# Minibinder design against the ribonuclease P protein component

The target is the ribonuclease P protein component from Candidatus Saccharibacteria bacterium.

Target sequence: MIRRANRFHGHHSVSKVRGDVLHGRFLSLRFAPNKKHDYRLAVVVSKKVASKAVTRNRIRRRVFELVRSQGRVTNTPIDAIFYAKTADIASISAQDLADEVLSLTKKALSRLS

Starting minibinder: NERIRRMIRAAQRTLDSLFDIQMLMIEQEEAEGDKEPSEASIEALARVRAAMLKAYEIREALKEELRQQ

Co-folded model of the target and the binder:
């Protein structure tokens, strides 16, 4: 479970993040180091990507839980913003989504070191 | 193998450009608030996503070719 303190507050704070972008099949990840002692995480799902709120919330939950359970981002003072490219994220296999989240986050953390 | 690496970098630039278009579409949606997006805007984003998927697949195929070298 990603705590509220580890989420961005409002879309304006998300739009101010400047950083490199990594592109996967389902997600893109923008990331940057931050001056906090903890991580901040957002998952952006456009209404144009998924029209139903239940679908958008399912996508956010799936990605948040993978980030939490994999434990890599949660140990780093990083701003991490995932952008959903497709509604399919709500229904693809857990393994396929987990593989992509891991690949993106490992690469992002490697570039910050 | 330098030619393949140049192709990979070009595919990455293509992905970056398509992502910028997607970001502008997201910003437009946020400016519209709770308004439902038009069919035209949904279709436009679907085309951007399809192009991003193709560019991604090209980049991954080129990476695989480089790995086989």
């Amino acid at each position: 479970m990603i705590r509220r303190a580890n989420r961005f507050h409002g879309h304006h704070s998300v739009s101010k993040v400047r950083g490199d972008v990594l592109h996967g099949r389902f997600l893109s990840l923008r990331f940057a180091p931050n001056k906090k002692h903890d991580y901040r995480l957002a998952v952006v799902v456009s209404k144009k990507v998924a029209s139903k709120a239940v679908t958008r919330n399912r996508i956010r939950r799936r990605v948040f839980e993978l980030v939490r359970s994999q434990g890599r981002v949660t140990n780093t003072p990083i701003d991490a913003i995932f952008y959903a490219k497709t509604a399919d994220i709500a229904s693809i296999s857990a393994q396929d989504l987990a593989d992509e989240v891991l690949s993106l986050t490992k690469k992002a953390l490697s570039r910050l070191s | 193998n330098e030619r393949i690496r140049r192709m990979i970098r070009a595919a990455q630039r293509t992905l970056d450009s398509l992502f910028d278009i997607q970001m502008l579409m997201i910003e437009q949606e946020e400016a519209e608030g709770d308004k439902e997006p038009s069919e035209a805007s949904i279709e436009a984003l679907a085309r951007v996503r399809a192009a991003m998927l193709k560019a991604y697949e090209i980049r991954e195929a080129l990476k695989e070719e480089l790995r086989q070298q």

Nothing here is measured: all structures and outcomes are computed predictions.

## 1. Candidate F19M

If we introduce F19M into the starting design, our first reference, we see much looser predicted binding. In the reference, F19 on the binder's first helix lies against target strand residues V21, H23, S28 and Y83. With methionine, the model cannot place the binder reliably. A flexible chain probably cannot cover this patch as a broad, rigid ring does.

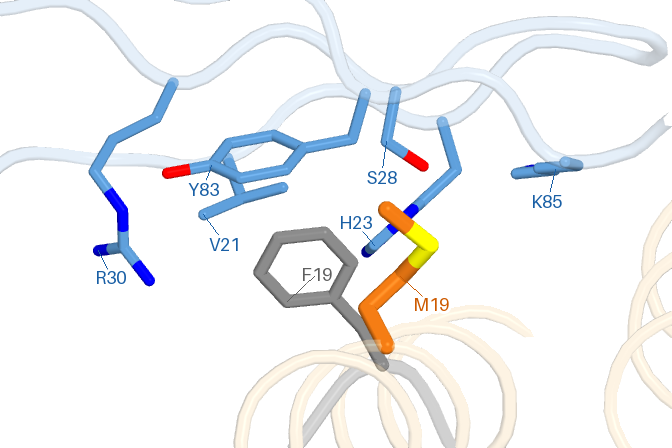
F19M laid onto the reference pose near target V21, H23, S28 and Y83, with the old side chain gray, the new one orange and target residues blue. Each close-up shows one of several predicted models, with close polar atoms joined by dashes; only those that persist from model to model count as bonds in the text.

## 2. Candidate I42K

Our model suggests that I42K hinders recognition of the target. I42, on the binder's second helix, rests against target loop residue K48, whereas lysine finds no lasting contact. Binder S41 switches from packing to hydrogen bonding with that target lysine, and binder I26 meets target S46. Neither appears to make up for losing a compact hydrophobic neighbor of target K48.

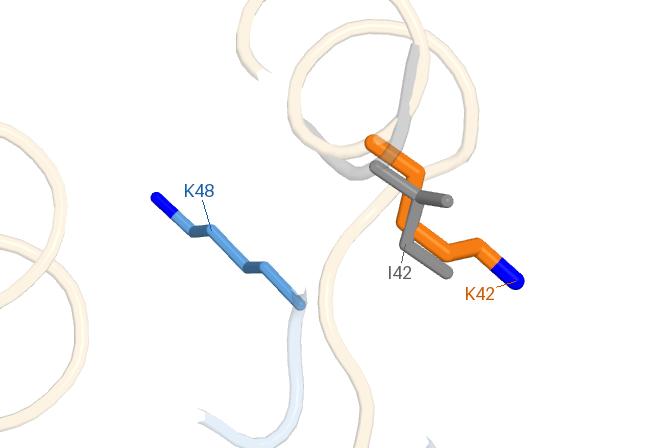
I42K beside target K48.

## 3. Candidate L15N

Looking at L15N, the predicted binding verdict is strongly unfavorable. L15, on the binder's first helix, leans on target H23, and the asparagine variant has no dependable docked structure. Asparagine's short amide side chain may lack the reach to cover the histidine ring.

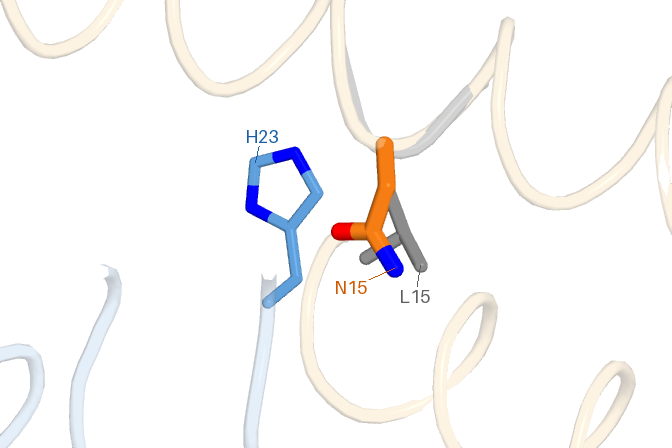
L15N beside target H23.

## 4. Candidate P37M

Upon P37M, the complex is predicted to form less readily. P37, in the loop between the binder's helices, touches target K47 and K48; methionine keeps only K48. Binder S41 also loses its packing with target K48, although binder D34 gains a salt bridge to target K47 and binder I26 reaches target S46. Proline's rigidity may shape the loop to fit both lysines.

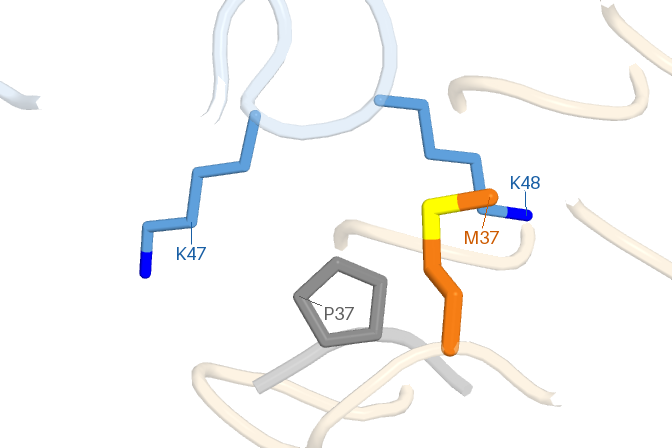
P37M with target K47 and K48.

## 5. Candidate D16G

Binding to the target under D16G is predicted to be impaired. D16, on the binder's first helix, hydrogen bonds to target H23, which glycine only grazes. Binder Y56 also loses contact with that histidine, while binder Q22 gains a hydrogen bond to the backbone of target A84. The missing carboxylate is a likely cause, and glycine may also loosen the helix.

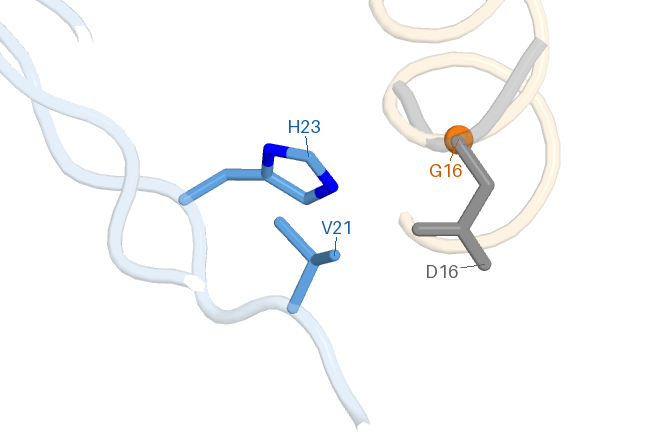
D16G near target V21 and H23.

## 6. Candidate Q28R

Q28R in the binder's first helix weakens predicted binding to the target. Q28 only skims target K48, and arginine makes no persistent contact. Elsewhere, binder M52 loses its contact with target K85. Added positive charge near a lysine-rich loop may be unwelcome, though the contacts alone say little about the cause.

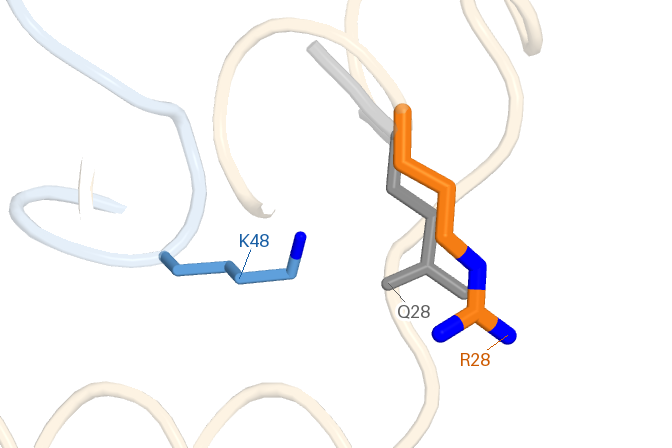
Q28R near target K48.

## 7. Candidate F19L

If we introduce F19L, the expected result is far looser binding. The contacts of binder F19 with target V21, H23, S28 and Y83 give way to an uncertain binding mode. Leucine is hydrophobic and favors helices, so this result, like that for methionine, suggests that the site needs the size and flat face of the ring.

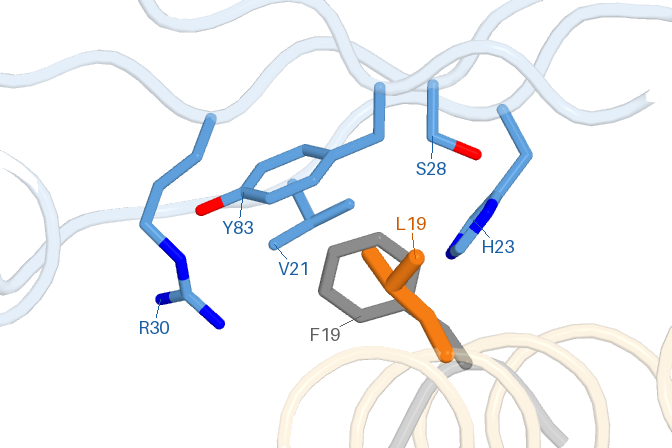
F19L with target V21, H23, S28, R30 and Y83.

## 8. Candidate L15Q

Our model suggests that L15Q has little effect on recognition of the target. Glutamine lies against target H23 as leucine does, although binder Y56 loses its contact with that histidine and binder R59 loses its hydrogen bond to the histidine's backbone. Glutamine is one carbon longer than asparagine, so reach seems to matter more here than hydrophobicity. With no clear gain, the reference keeps L15.

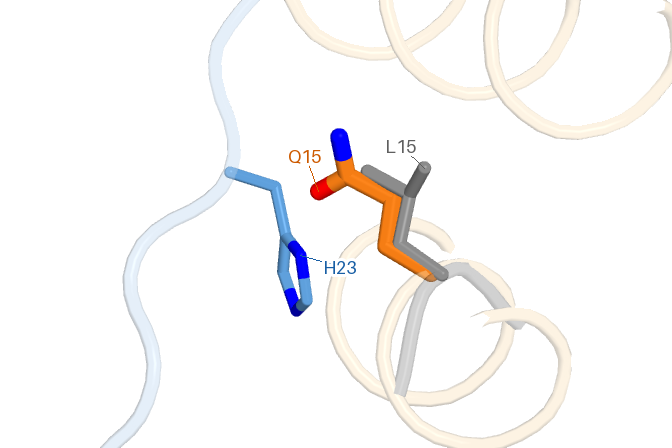
L15Q beside target H23.

## 9. Candidate M25F

Looking at M25F, the computed binding verdict is strongly favorable, and this candidate becomes the reference. M25, on the binder's first helix, makes a backbone hydrogen bond with target K48; phenylalanine packs against that lysine instead. An aromatic face suits both the hydrocarbon stem and the charged tip of lysine.

Nearby, binder E29 gains a salt bridge to target K48, binder I26 meets target Y83, and binder Q22 hydrogen bonds to the backbone of target A84. The ring may therefore seat this whole stretch of helix more closely.

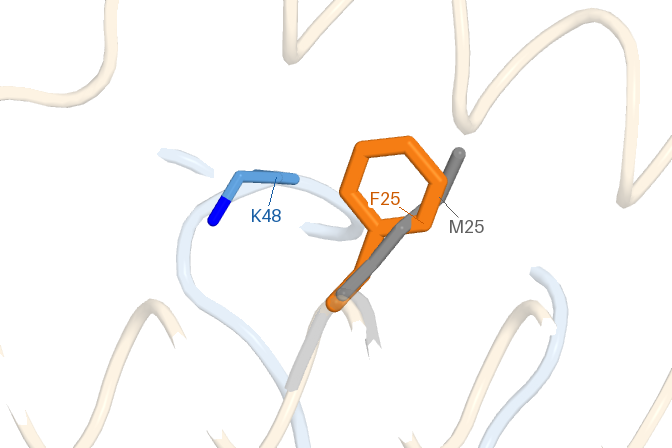
M25F beside target K48.

## 10. Candidate Q22R

Upon Q22R, the complex is expected to form much less readily than with the new reference. Q22, on the binder's first helix, hydrogen bonds to the backbone of target A84, but with arginine the model settles on no convincing arrangement. Arginine may be too long for this spot, and it brings positive charge close to target K85.

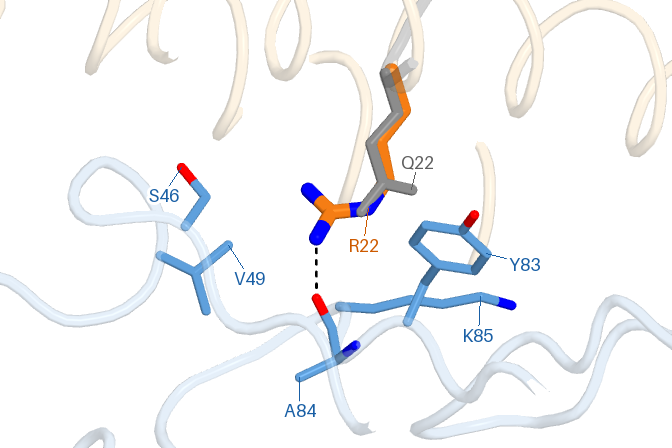
Q22R among target S46, V49, Y83, A84 and K85.

## 11. Candidate G33D

Binding to the target under G33D is impaired in the model. Binder loop residue G33 makes a backbone hydrogen bond with target K47, whereas aspartate hardly reaches that lysine and forms no salt bridge. Glycine may allow a backbone turn that the hydrogen bond requires.

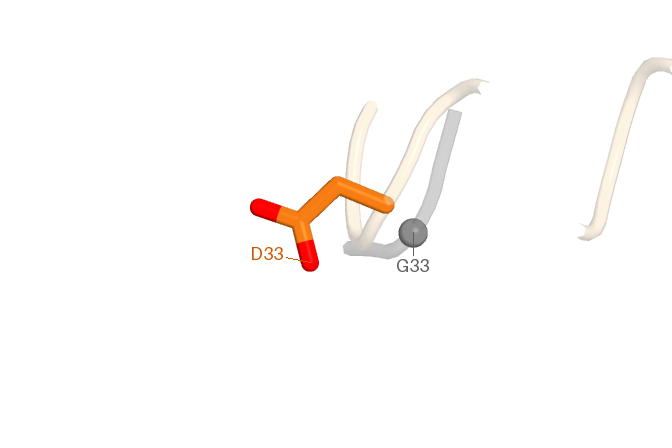
G33D, with no target residue close enough to be drawn.

## 12. Candidate F25W

F25W in the binder weakens predicted binding relative to the reference. Tryptophan still lies against target K48, but binder I42 loses that lysine and binder E29 loses its hydrogen bond to target S46. Binder R49 shifts from target V49 to T86, while binder L45 picks up target V49. The larger ring seems to disturb its neighbors, leaving phenylalanine the better fit.

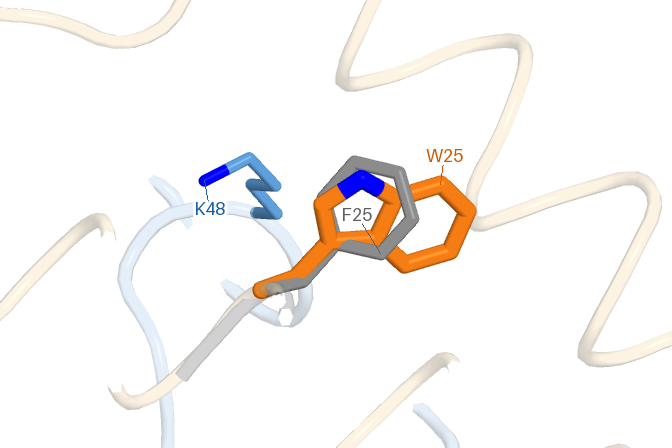
F25W beside target K48.

## 13. Candidate E29F

If we introduce E29F, we see far looser modelled binding. E29, on the binder's first helix, nestles against target S46 and K47, hydrogen bonds to S46 and the K47 backbone, and forms a salt bridge with target K48. Phenylalanine can supply none of these polar interactions, which probably explains why the variant cannot be docked with confidence.

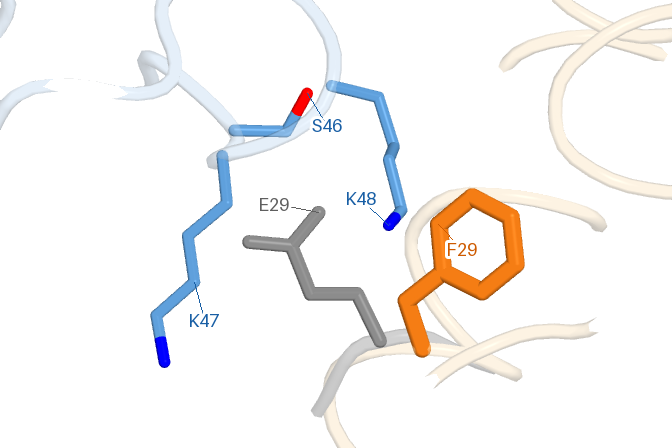
E29F at target S46, K47 and K48.

## 14. Candidate F19E

Our model suggests that F19E severely hinders recognition of the target. No trustworthy complex emerges once glutamate replaces the binder ring that covers target V21, H23, S28 and Y83. Even with target R30 and K85 nearby, negative charge is no substitute. As with methionine and leucine, loss of the aromatic surface is the likely problem.

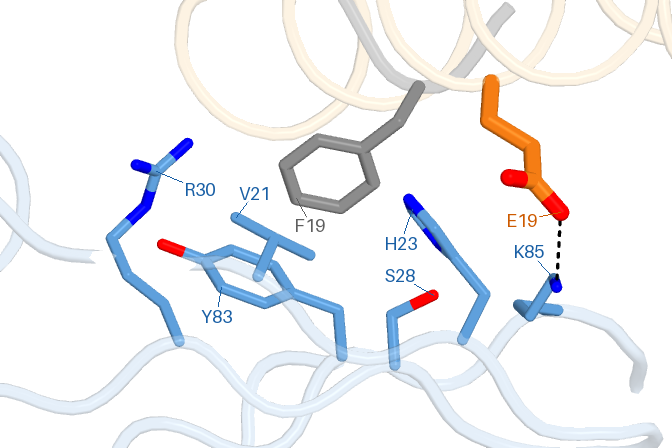
F19E with target V21, H23, S28, R30, Y83 and K85.

## 15. Candidate D34I

Looking at D34I, the predicted binding verdict is unfavorable. Both aspartate and isoleucine at this binder loop position only brush target K47, so the contacts do not explain the result. Aspartate may help through longer-range attraction to the target's lysines, or by suiting an exposed loop.

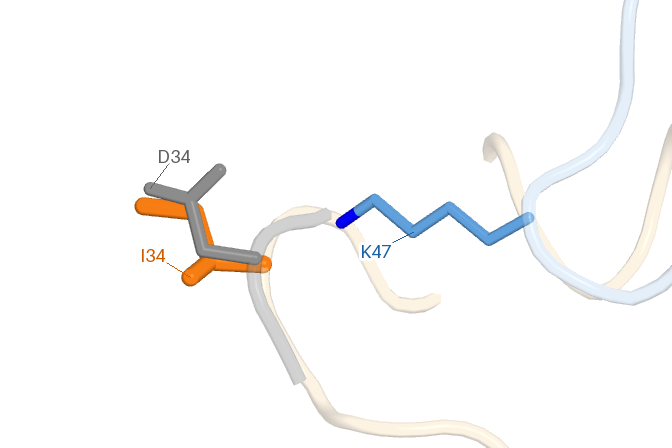
D34I near target K47.

## 16. Candidate Y56Q

Upon Y56Q, the complex forms far less readily in the model. Y56, on the binder's second helix, spreads across target H23 and the adjoining loop residues G24 and R25. With glutamine, the binder's placement becomes uncertain. A broad ring can lie along backbone and flat side chains, a role that a narrow amide probably cannot fill.

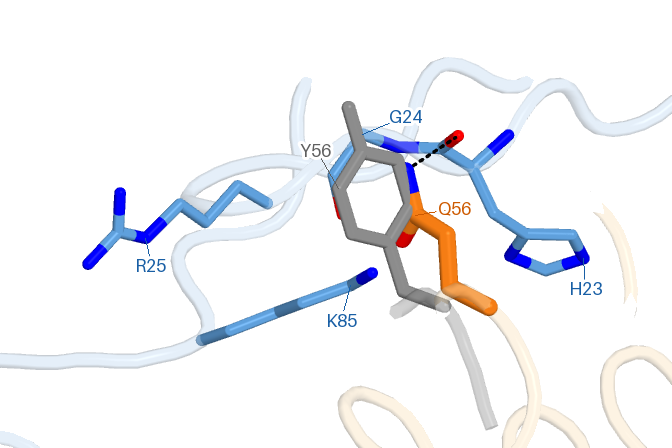
Y56Q with target H23, G24, R25 and K85.

## 17. Candidate R49N

Binding to the target under R49N is predicted to be improved, and this candidate becomes the reference, carrying M25F with it. R49, on the binder's second helix, touches target V49 and K85 and hydrogen bonds to the K85 backbone. Asparagine gives up target V49 but keeps both interactions with target K85. The gain plausibly comes from preserving the hydrogen bond while removing a positive charge next to a lysine.

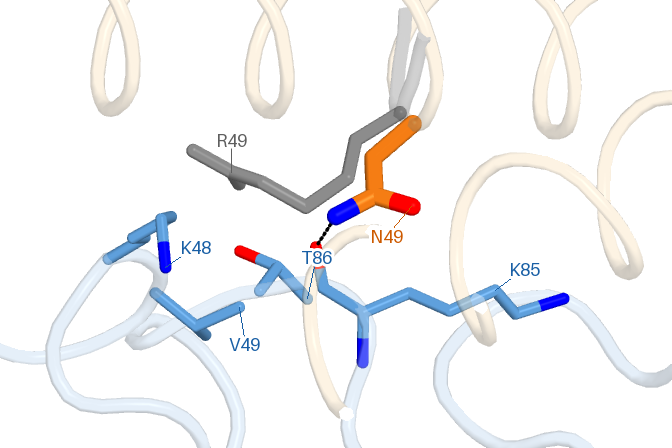
R49N among target K48, V49, K85 and T86.

## 18. Candidate M52Q

M52Q in the binder's second helix leaves predicted binding about as it is. Methionine and glutamine both rest against target K85. Their similar lengths suggest that this contact depends more on reach than on a nonpolar tip. The reference retains M52.

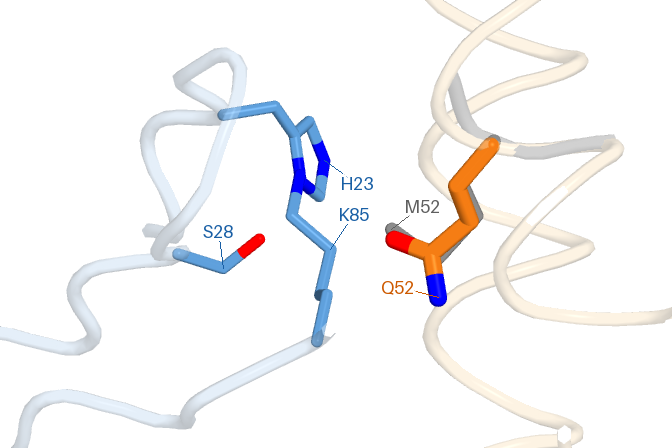
M52Q near target H23, S28 and K85.

## 19. Candidate I42Y

If we introduce I42Y, we can expect looser binding. Tyrosine keeps the contact that binder I42 makes with target K48, so the contacts leave the decline unexplained. Together with I42K, the result suggests that a compact, branched side chain fits better here than a long or bulky one. The reference keeps I42.

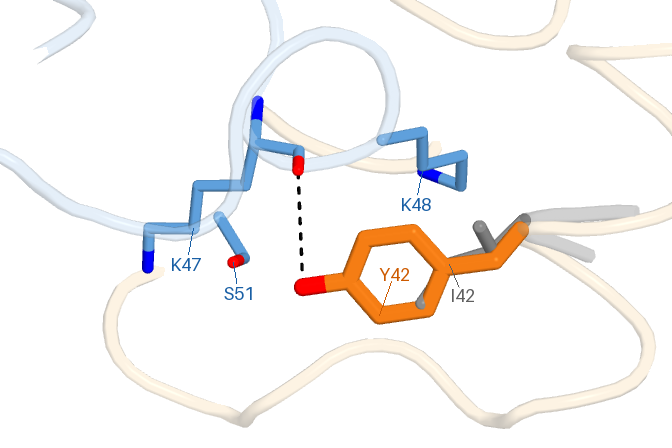
I42Y near target K47, K48 and S51.

## The final design

The best design overall carries M25F and R49N. Its predicted binding is far better than that of the starting design, and its interface is modelled with confidence.

Final sequence: NERIRRMIRAAQRTLDSLFDIQMLFIEQEEAEGDKEPSEASIEALARVNAAMLKAYEIREALKEELRQQ

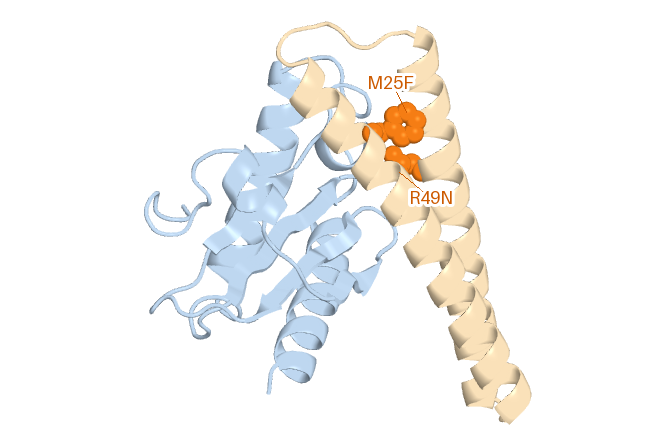
The final complex, with the target pale blue, the binder pale orange and the side chains that differ from the start shown as orange spheres.

## What the target wants from a binder

Around target H23, the predictions favor aromatic rings at binder F19 and Y56, with binder D16 supplying a hydrogen bond. Binder position 15 accepts leucine or glutamine, apparently because both are long enough.

At the target's S46–K48 loop, they favor binder E29 for hydrogen bonds and a salt bridge, with phenylalanine at binder position 25 and isoleucine at 42 against target K48. The binder's own loop does best with G33, D34 and P37 retained.

At the backbone of target A84 and K85, neutral amides at binder Q22 and N49 are preferred to arginine. Binder position 52 takes methionine or glutamine.

The predictions argue against removing the rings at binder positions 19 and 56 or the carboxylate at 29, and against shortening position 15 to asparagine. They also disfavor larger rings or added bulk at binder positions 25 and 42, and positive charge at binder positions 22, 28, 42 and 49, near the target's lysines.